The target is a putative pre-16S rRNA nuclease from Bacteroidota.

Target sequence: MGRILAIDYGLKRCGIAVTDVLGMIPGGLCTVATYTLEKFLSDYIAKEPIDLILVGYPRQMNGQESESMAKIRPFVEKLKKKYPDIPVEYEDERFTSVLAQRSIIEAGIPKMKRRNKGLVDEVSAVIILQSYLERKDYRSSF

Starting binder: SRRRRLKILVSIIFIFIKRGDKELARRTFSQAKPLMGPKIRKEIERMINSGLQDPDKLAEVFQ

Modelled complex:
């Protein structure tokens, strides 16, 4: 599996992460304003071949989650049409926020710096990537 | 899992390298060091010192 890109889609900002060319090491790429996301992806994919796009899927239904899915679904359908050769999959986000917080604390980041929204966004996108990679490794069985 | 924790902490190190924050990169490296084998540790330290992340090179070491 080549490079995988993951998107933590938010109403105002999106966290983006990519793997290496072997699809093994998740890495935070950037945070972009949501209204700029499609241009960012167009520019990035033109320069870097992407084998898979993952989009976080909020599973808890409340007013805010419903509003997010109303934006996420049309965005995903547009991606599939624009990039028919790149699979686009949803990845479960149920535990992403908790894992991101735990990881930031484990990293030893001072409390005052933990509130950086760009950092949290990028780590959340990394966790989406890592969750996919763990599922793939489990299926590969030893 | 230990491997999962390591990969996430390494991604955080790379975020700080990209941002030019060697201090936070070294703090995260210190926390992640017990999870690293010698090859991974050597590569990460080199990337922090140079300020140049290389995830492709690290992926080769993880194999």
């Amino acid at each position: 599996m080549g490079r995988i890109l993951a998107i933590d889609y938010g109403l105002k900002r999106c966290g983006i992460a990519v793997t290496d060319v072997l699809g093994m090491i998740p890495g935070g790429l950037c945070t972009v304003a949501t209204y700029t996301l499609e241009k960012f992806l167009s520019d990035y994919i033109a320069k870097e071949p992407i084998d898979l796009i993952l989009v976080g899927y909020p599973r808890q239904m409340n007013g805010q989650e419903s509003e997010s899915m109303a934006k996420i679904r049309p965005f995903v359908e547009k991606l599939k049409k624009k990039y028919p050769d790149i699979p686009v999959e949803y990845e479960d986000e149920r535990f992403t926020s908790v894992l991101a917080q735990r990881s930031i604390i484990e990293a030893g980041i001072p409390k005052m710096k933990r509130r950086n929204k760009g950092l949290v966004d990028e780590v959340s996108a990394v966790i989406i990537l890592q969750s996919y990679l763990e599922r793939k490794d489990y299926r590969s069985s030893f | 899992s230990r491997r999962r924790r390591l990969k996430i902490l390494v991604s955080i190190i790379f975020i700080f390298i990209k941002r030019g924050d060697k201090e936070l990169a070294r703090r995260t490296f210190s926390q992640a060091k017990p999870l690293m084998g010698p090859k991974i540790r050597k590569e990460i330290e080199r990337m922090i010192n140079s300020g140049l992340q290389d995830p492709d090179k690290l992926a080769e070491v993880f194999q």

All structures and outcomes here are computed predictions, with no experimental confirmation.

## Mutant 1

Should Q31R+G51E+Q53Y be avoided?

Prediction: No, it boosts binding over the starting design and becomes the baseline.

In the binder's second helix, Q31 rests against target E106 and A107. Arginine keeps both contacts, reaches target G108 and hydrogen-bonds to the backbone of target E106. In a binder loop, position 51 stays off the interface and Y53 only grazes target G27. Arginine's reach may help, but the three mutations share the credit.

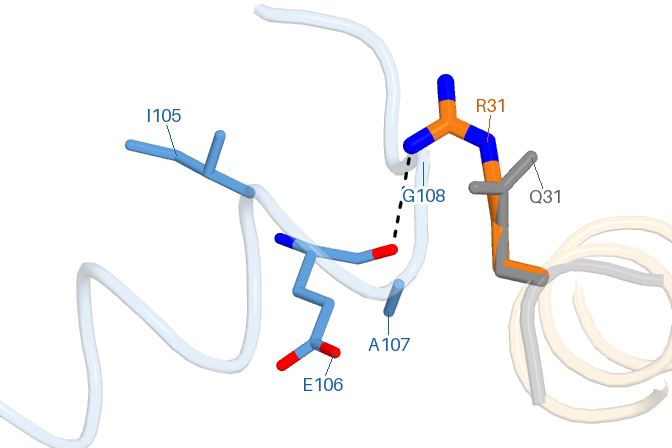
Q31R beside target E106, A107 and G108, with the old side chain gray, the new one orange and target residues blue. Throughout, dashed lines are the polar contacts of just the one model drawn; only those that persist from model to model count as bonds in the text.

## Mutant 2

Does R4N+I12Q+K18E reduce the binder's affinity for the target?

Prediction: Yes, affinity seems to fall sharply.

All three sit in the binder's first helix. R4 and K18 form salt bridges with target E134 and E122, respectively, while I12 nestles against target S103, A107 and V123. The mutant cannot be placed reliably on the target, so its contacts are unknown. Removing both positive charges while making a hydrophobic contact polar probably undermines this helix's grip.

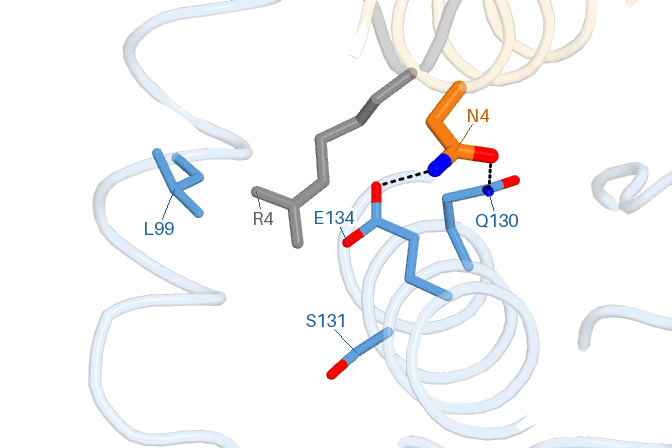
R4N beside target Q130, S131 and E134.

## Mutant 3

How does R31E+E51G fare against the target compared with the baseline?

Prediction: It fares worse.

Glutamate at binder position 31 still touches target A107, but loses arginine's backbone hydrogen bond and its contacts with target E106 and G108. Position 51 makes no steady contact either way. An acid may be a poor neighbour for target E106, though a more flexible loop with glycine could also contribute.

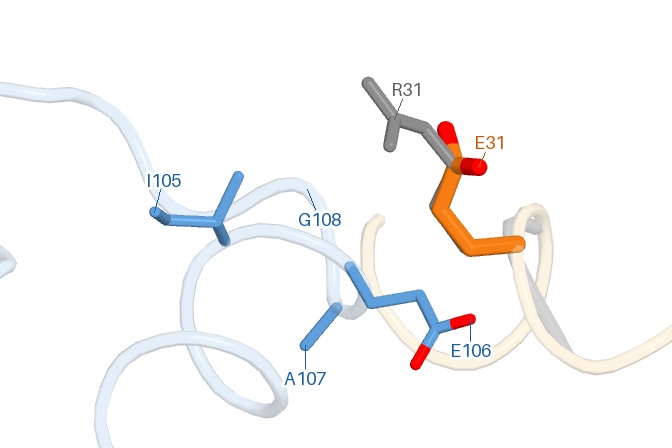
R31E beside target E106, A107 and G108.

## Mutant 4

Does R31E+K39R+D56E gain or lose affinity for the target?

Prediction: Neither; affinity is about unchanged, and the baseline stays.

Binder E31 again lacks the backbone hydrogen bond, although it now touches target G108 as well as A107. Position 39, in the third helix, remains off the interface. In the fourth helix, D56 lies near the like-charged target D20 and hydrogen-bonds to the backbone of target V21, a residue that E56 merely brushes. Less repulsion might offset the lost bonds.

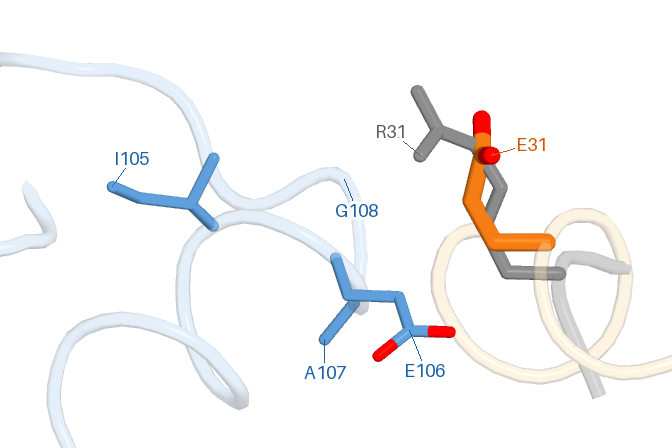
R31E with target residues I105 through G108.

## Mutant 5

What is the binding consequence of L52I+D56L?

Prediction: Enhanced binding, making this the new baseline.

Leucine at binder position 56 gives up the hydrogen bond to target V21 and settles against target D20 and L22. Loop position 52 has no steady contact before or after. Replacing a repelling charge with a nonpolar surface is a plausible explanation, although a contribution from L52I cannot be excluded.

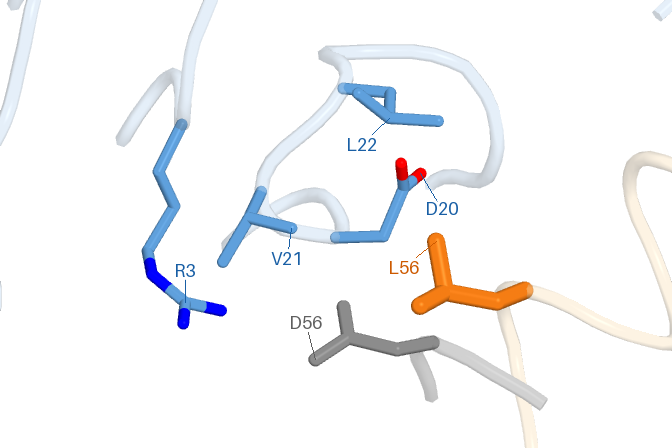
D56L beside target D20, V21 and L22.

## Mutant 6

For binding to the target, is R27Q+P55L+Q63E an upgrade or a downgrade?

Prediction: A downgrade.

R27, in the binder's second helix, hydrogen-bonds to the backbone of target G108 and leans on target P110. The shorter glutamine loses that bond and only skims the area. In the fourth helix, L55 keeps target D20 and trades target I25 for V18, T19 and G27, while the terminal E63 hardly reaches target M24. The lost bond may matter, as may the loss of proline's rigidity.

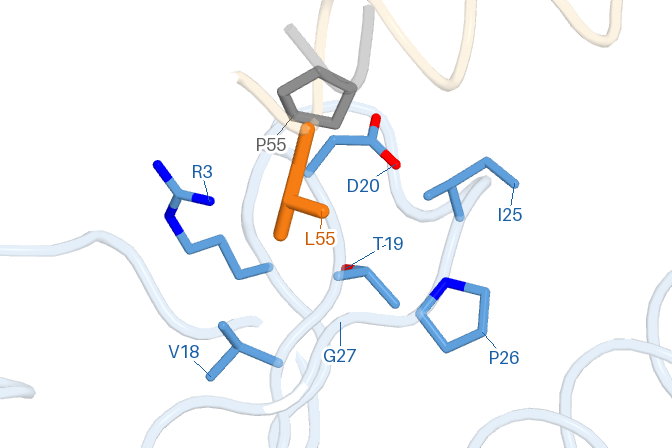
P55L among target V18, T19, D20, I25 and G27.

## Mutant 7

Should K42I+M47G+A59L be avoided?

Prediction: Yes, binding drops steeply.

The contacts do not explain this. Binder position 59, in the fourth helix, touches target M24 and I25 as either alanine or leucine, and positions 42 and 47 stay off the interface. Glycine may destabilise the third helix, or leucine may be too bulky at 59.

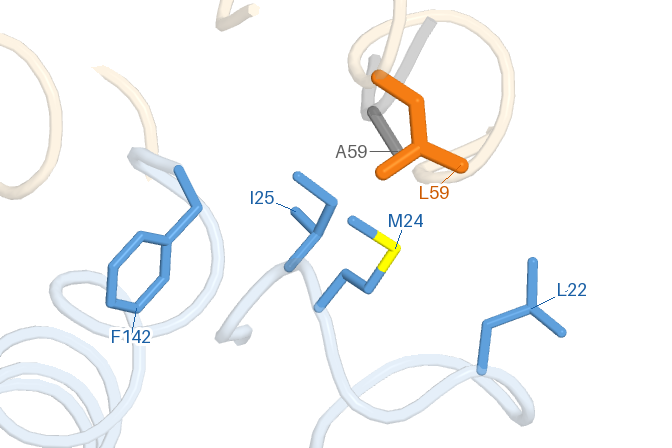
A59L beside target L22, M24 and I25.

## Mutant 8

Does F16M+R31M+F62Y reduce the binder's affinity for the target?

Prediction: No, affinity seems to increase, and all three mutations join the baseline.

In the binder's first helix, M16 covers target I109 and L119, as phenylalanine does. In the fourth, Y62 preserves the contact with target I25. M31 keeps only target A107, letting go of target E106 and G108, while nearby binder T28 gains a hydrogen bond to the backbone of target A107. Flexible methionines may fit these nonpolar surfaces more comfortably, but no single mutation can take the credit.

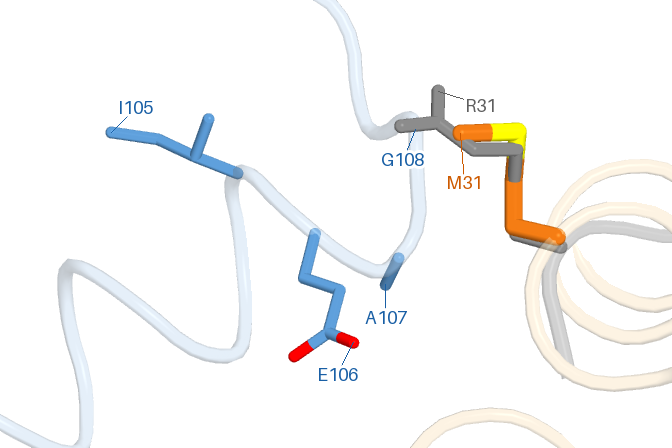
R31M beside target E106, A107 and G108.

## Mutant 9

How does K18E+L24V+P55A fare compared with the baseline?

Prediction: It fares worse against the target.

Binder K18 forms a salt bridge with target E122 and a hydrogen bond to the backbone of target L29. Glutamate makes neither. In the second helix, V24 retains target P110 and K113 and adds target I109, while A55 keeps target I25 but loses target D20. The charge reversal at 18 looks the likeliest cause.

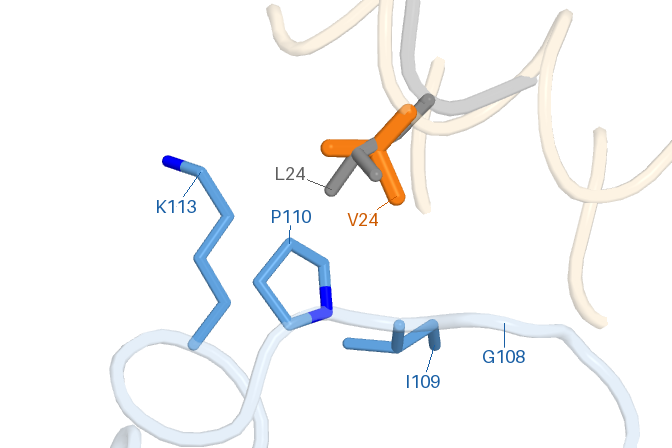
L24V beside target I109, P110 and K113.

## Mutant 10

Does R5Y+R19F+Y53V gain or lose affinity for the target?

Prediction: It loses a great deal of affinity.

In the binder's first helix, Y5 replaces a salt bridge to target E106 with a hydrogen bond. F19 lies against target G118 and L119, but cannot reproduce arginine's salt bridge to target E122 or hydrogen bond to target N116. V53 loses tyrosine's faint contacts. Aromatic rings seem poor substitutes for positive charges facing these acids.

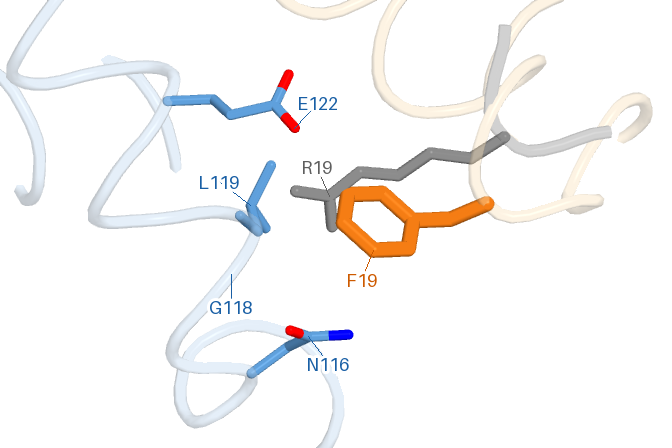
R19F among target N116, G118, L119 and E122.

## Mutant 11

What does I8S+R27S+L58I mean for binding?

Prediction: Greatly reduced binding.

I8, in the binder's first helix, sits against hydrophobic target L99 and I127. Serine exchanges that packing for a hydrogen bond to target Q130. S27 loses the bond to the backbone of target G108, and I58, in the fourth helix, loses leucine's contact with target I25. New polar contacts apparently cannot repay these losses.

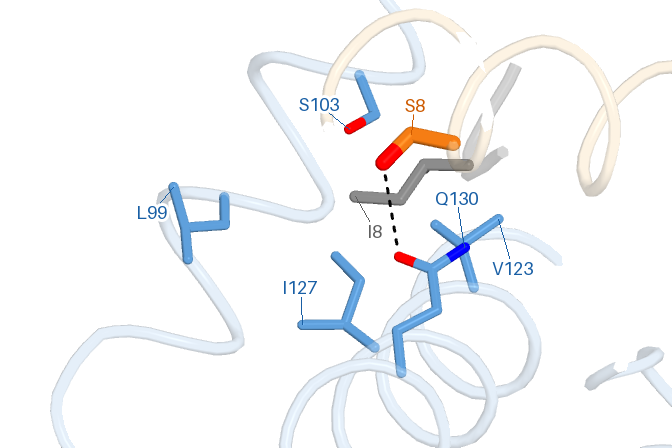
I8S among target L99, I127 and Q130.

## Mutant 12

Is R4A+R19H+Y53E an upgrade or a downgrade for binding?

Prediction: A large downgrade.

Alanine at binder position 4 loses the salt bridge to target E134 and the hydrogen bond to target S131. H19 hydrogen-bonds to target N116 and E122 but forms no salt bridge, and E53 has no steady contact. The whole binder also shifts, taking its L9 off target E106 and A107. The two arginines may help hold the first helix in place.

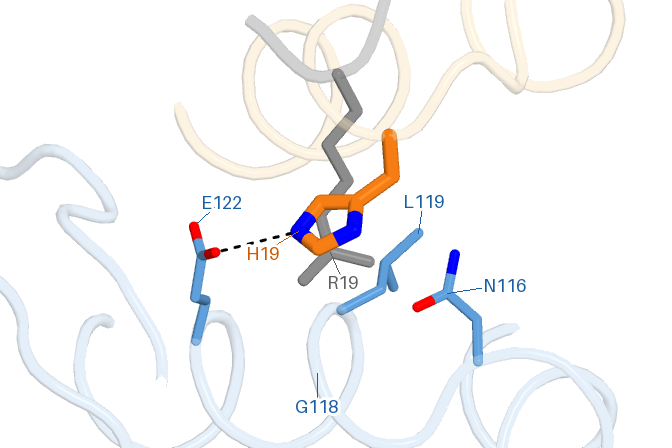
R19H among target N116, G118, L119 and E122.

## Mutant 13

Should R26K+T28V+L56E be avoided?

Prediction: Yes, binding drops.

Valine resembles threonine in shape and still touches target A107 from the binder's second helix, but it has no hydroxyl, and the backbone hydrogen bond disappears. E56 loses leucine's contacts with target D20 and L22, consistent with an acid being unwelcome there. Either change could be responsible. Binder position 26 stays off the interface.

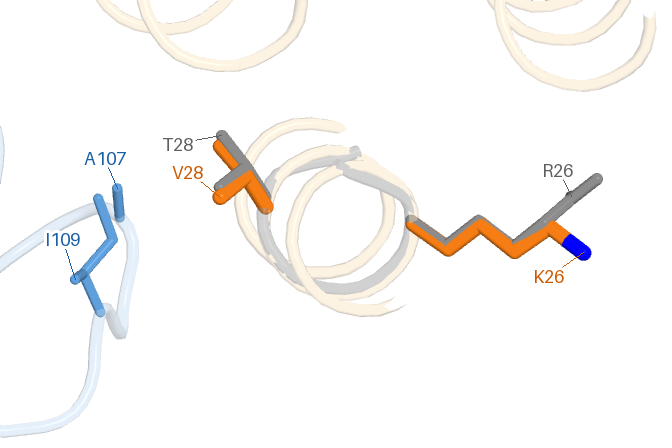
T28V and R26K with target A107 and I109.

## Mutant 14

Does R4Y+R5V+D21M reduce the binder's affinity for the target?

Prediction: Yes, affinity seems to decrease.

Binder R4, R5 and the loop residue D21 form salt bridges with target E134, E106 and K113, respectively, and all are lost. Instead, Y4 spreads onto target S97, A100 and Q130 while still bonding to target S131. V5 meets target L99, and M21 reaches target M112, N116 and L119. The added packing appears to be worth less than the charge pairs.

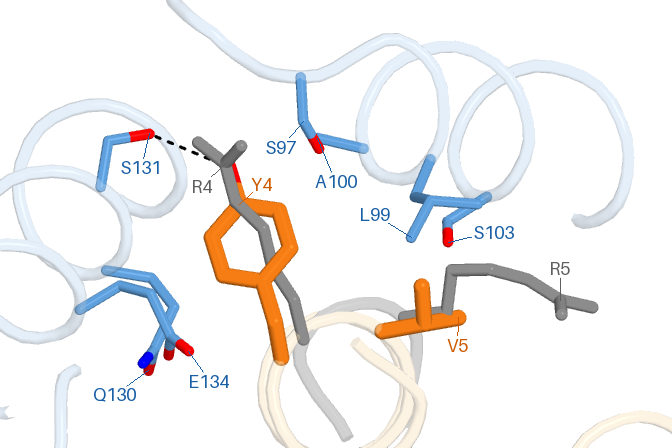
R4Y and R5V among target S97, L99, A100, Q130, S131 and E134.

## Mutant 15

How does M16F+D21A+T28Q fare against the target compared with the baseline?

Prediction: It fares far worse.

Binder F16 touches target I109 but misses target L119. A21 cannot form the salt bridge to target K113, and Q28 rests on target A107 without threonine's hydrogen bond. Since earlier baselines accommodate F16, the lost polar contacts or glutamine's extra bulk may matter more.

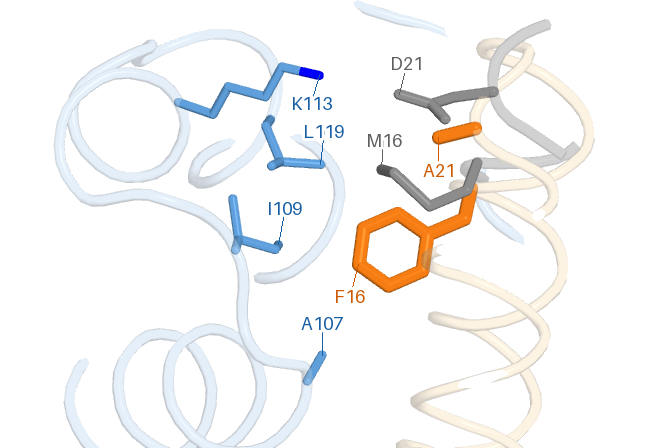
M16F and D21A with target I109, K113 and L119.

## Mutant 16

Does I8R+I12F+L24I gain or lose affinity for the target?

Prediction: It loses affinity by a wide margin.

Binder R8 keeps target L99 and hydrogen-bonds to target S103, but leaves target I127. F12 retains target S103, A107 and V123 while losing target I104. I24 keeps leucine's partners and adds target I109. A charge and a bulky ring probably fit this largely hydrophobic patch less well than the two isoleucines.

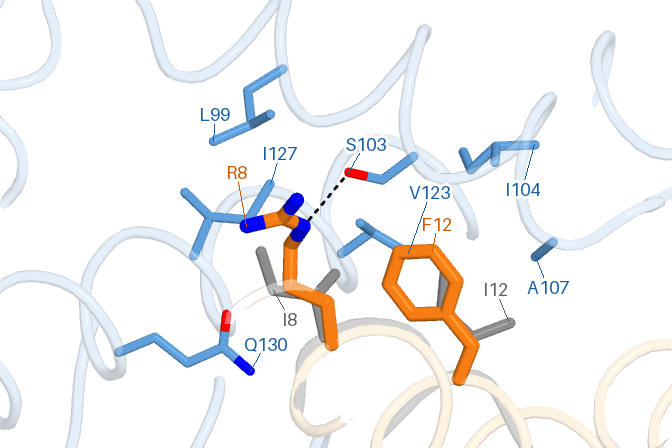
I12F and I8R among target L99, S103, I104, A107, V123 and I127.

## What the target wants

The best design is mutant 8, which is predicted to bind far better than the start. Relative to that sequence, it carries F16M+Q31M+G51E+L52I+Q53Y+D56L+F62Y.

Final binder: SRRRRLKILVSIIFIMIKRGDKELARRTFSMAKPLMGPKIRKEIERMINSEIYDPLKLAEVYQ

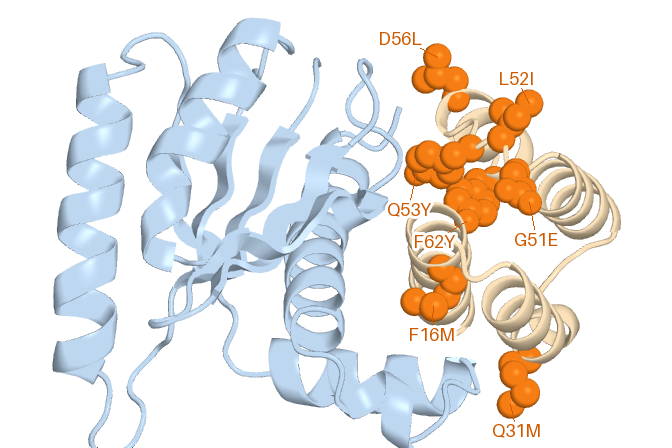
The final complex, with the target pale blue, the binder pale orange and side chains that differ from the start as orange spheres.

Because the mutations come in groups, preferences at single positions are inferences. The predictions favor a first helix with an aliphatic centre: I8 on target L99 and I127, I12 on target I104, A107 and V123, and M16 on target I109 and L119. Complementary charges flank it, with R4 facing target E134, R5 facing target E106, K18 and R19 facing target E122, and the loop's D21 facing target K113.

In the second helix, they favor side chains that donate hydrogen bonds to the target backbone, as R27 does to target G108 and T28 to target A107. Position 31 needs no charge, and methionine serves. In the fourth helix, they favor uncharged packing, with L56 beside target D20 and L22, and P55, L58, A59 and Y62 around target I25.

The predictions argue against acids at binder positions 18 and 56, polar residues at 8 and 12, an aromatic ring at 12, and possibly glycine within the third helix. They also repeatedly disfavor giving up salt bridges, even when the replacement residues add packing.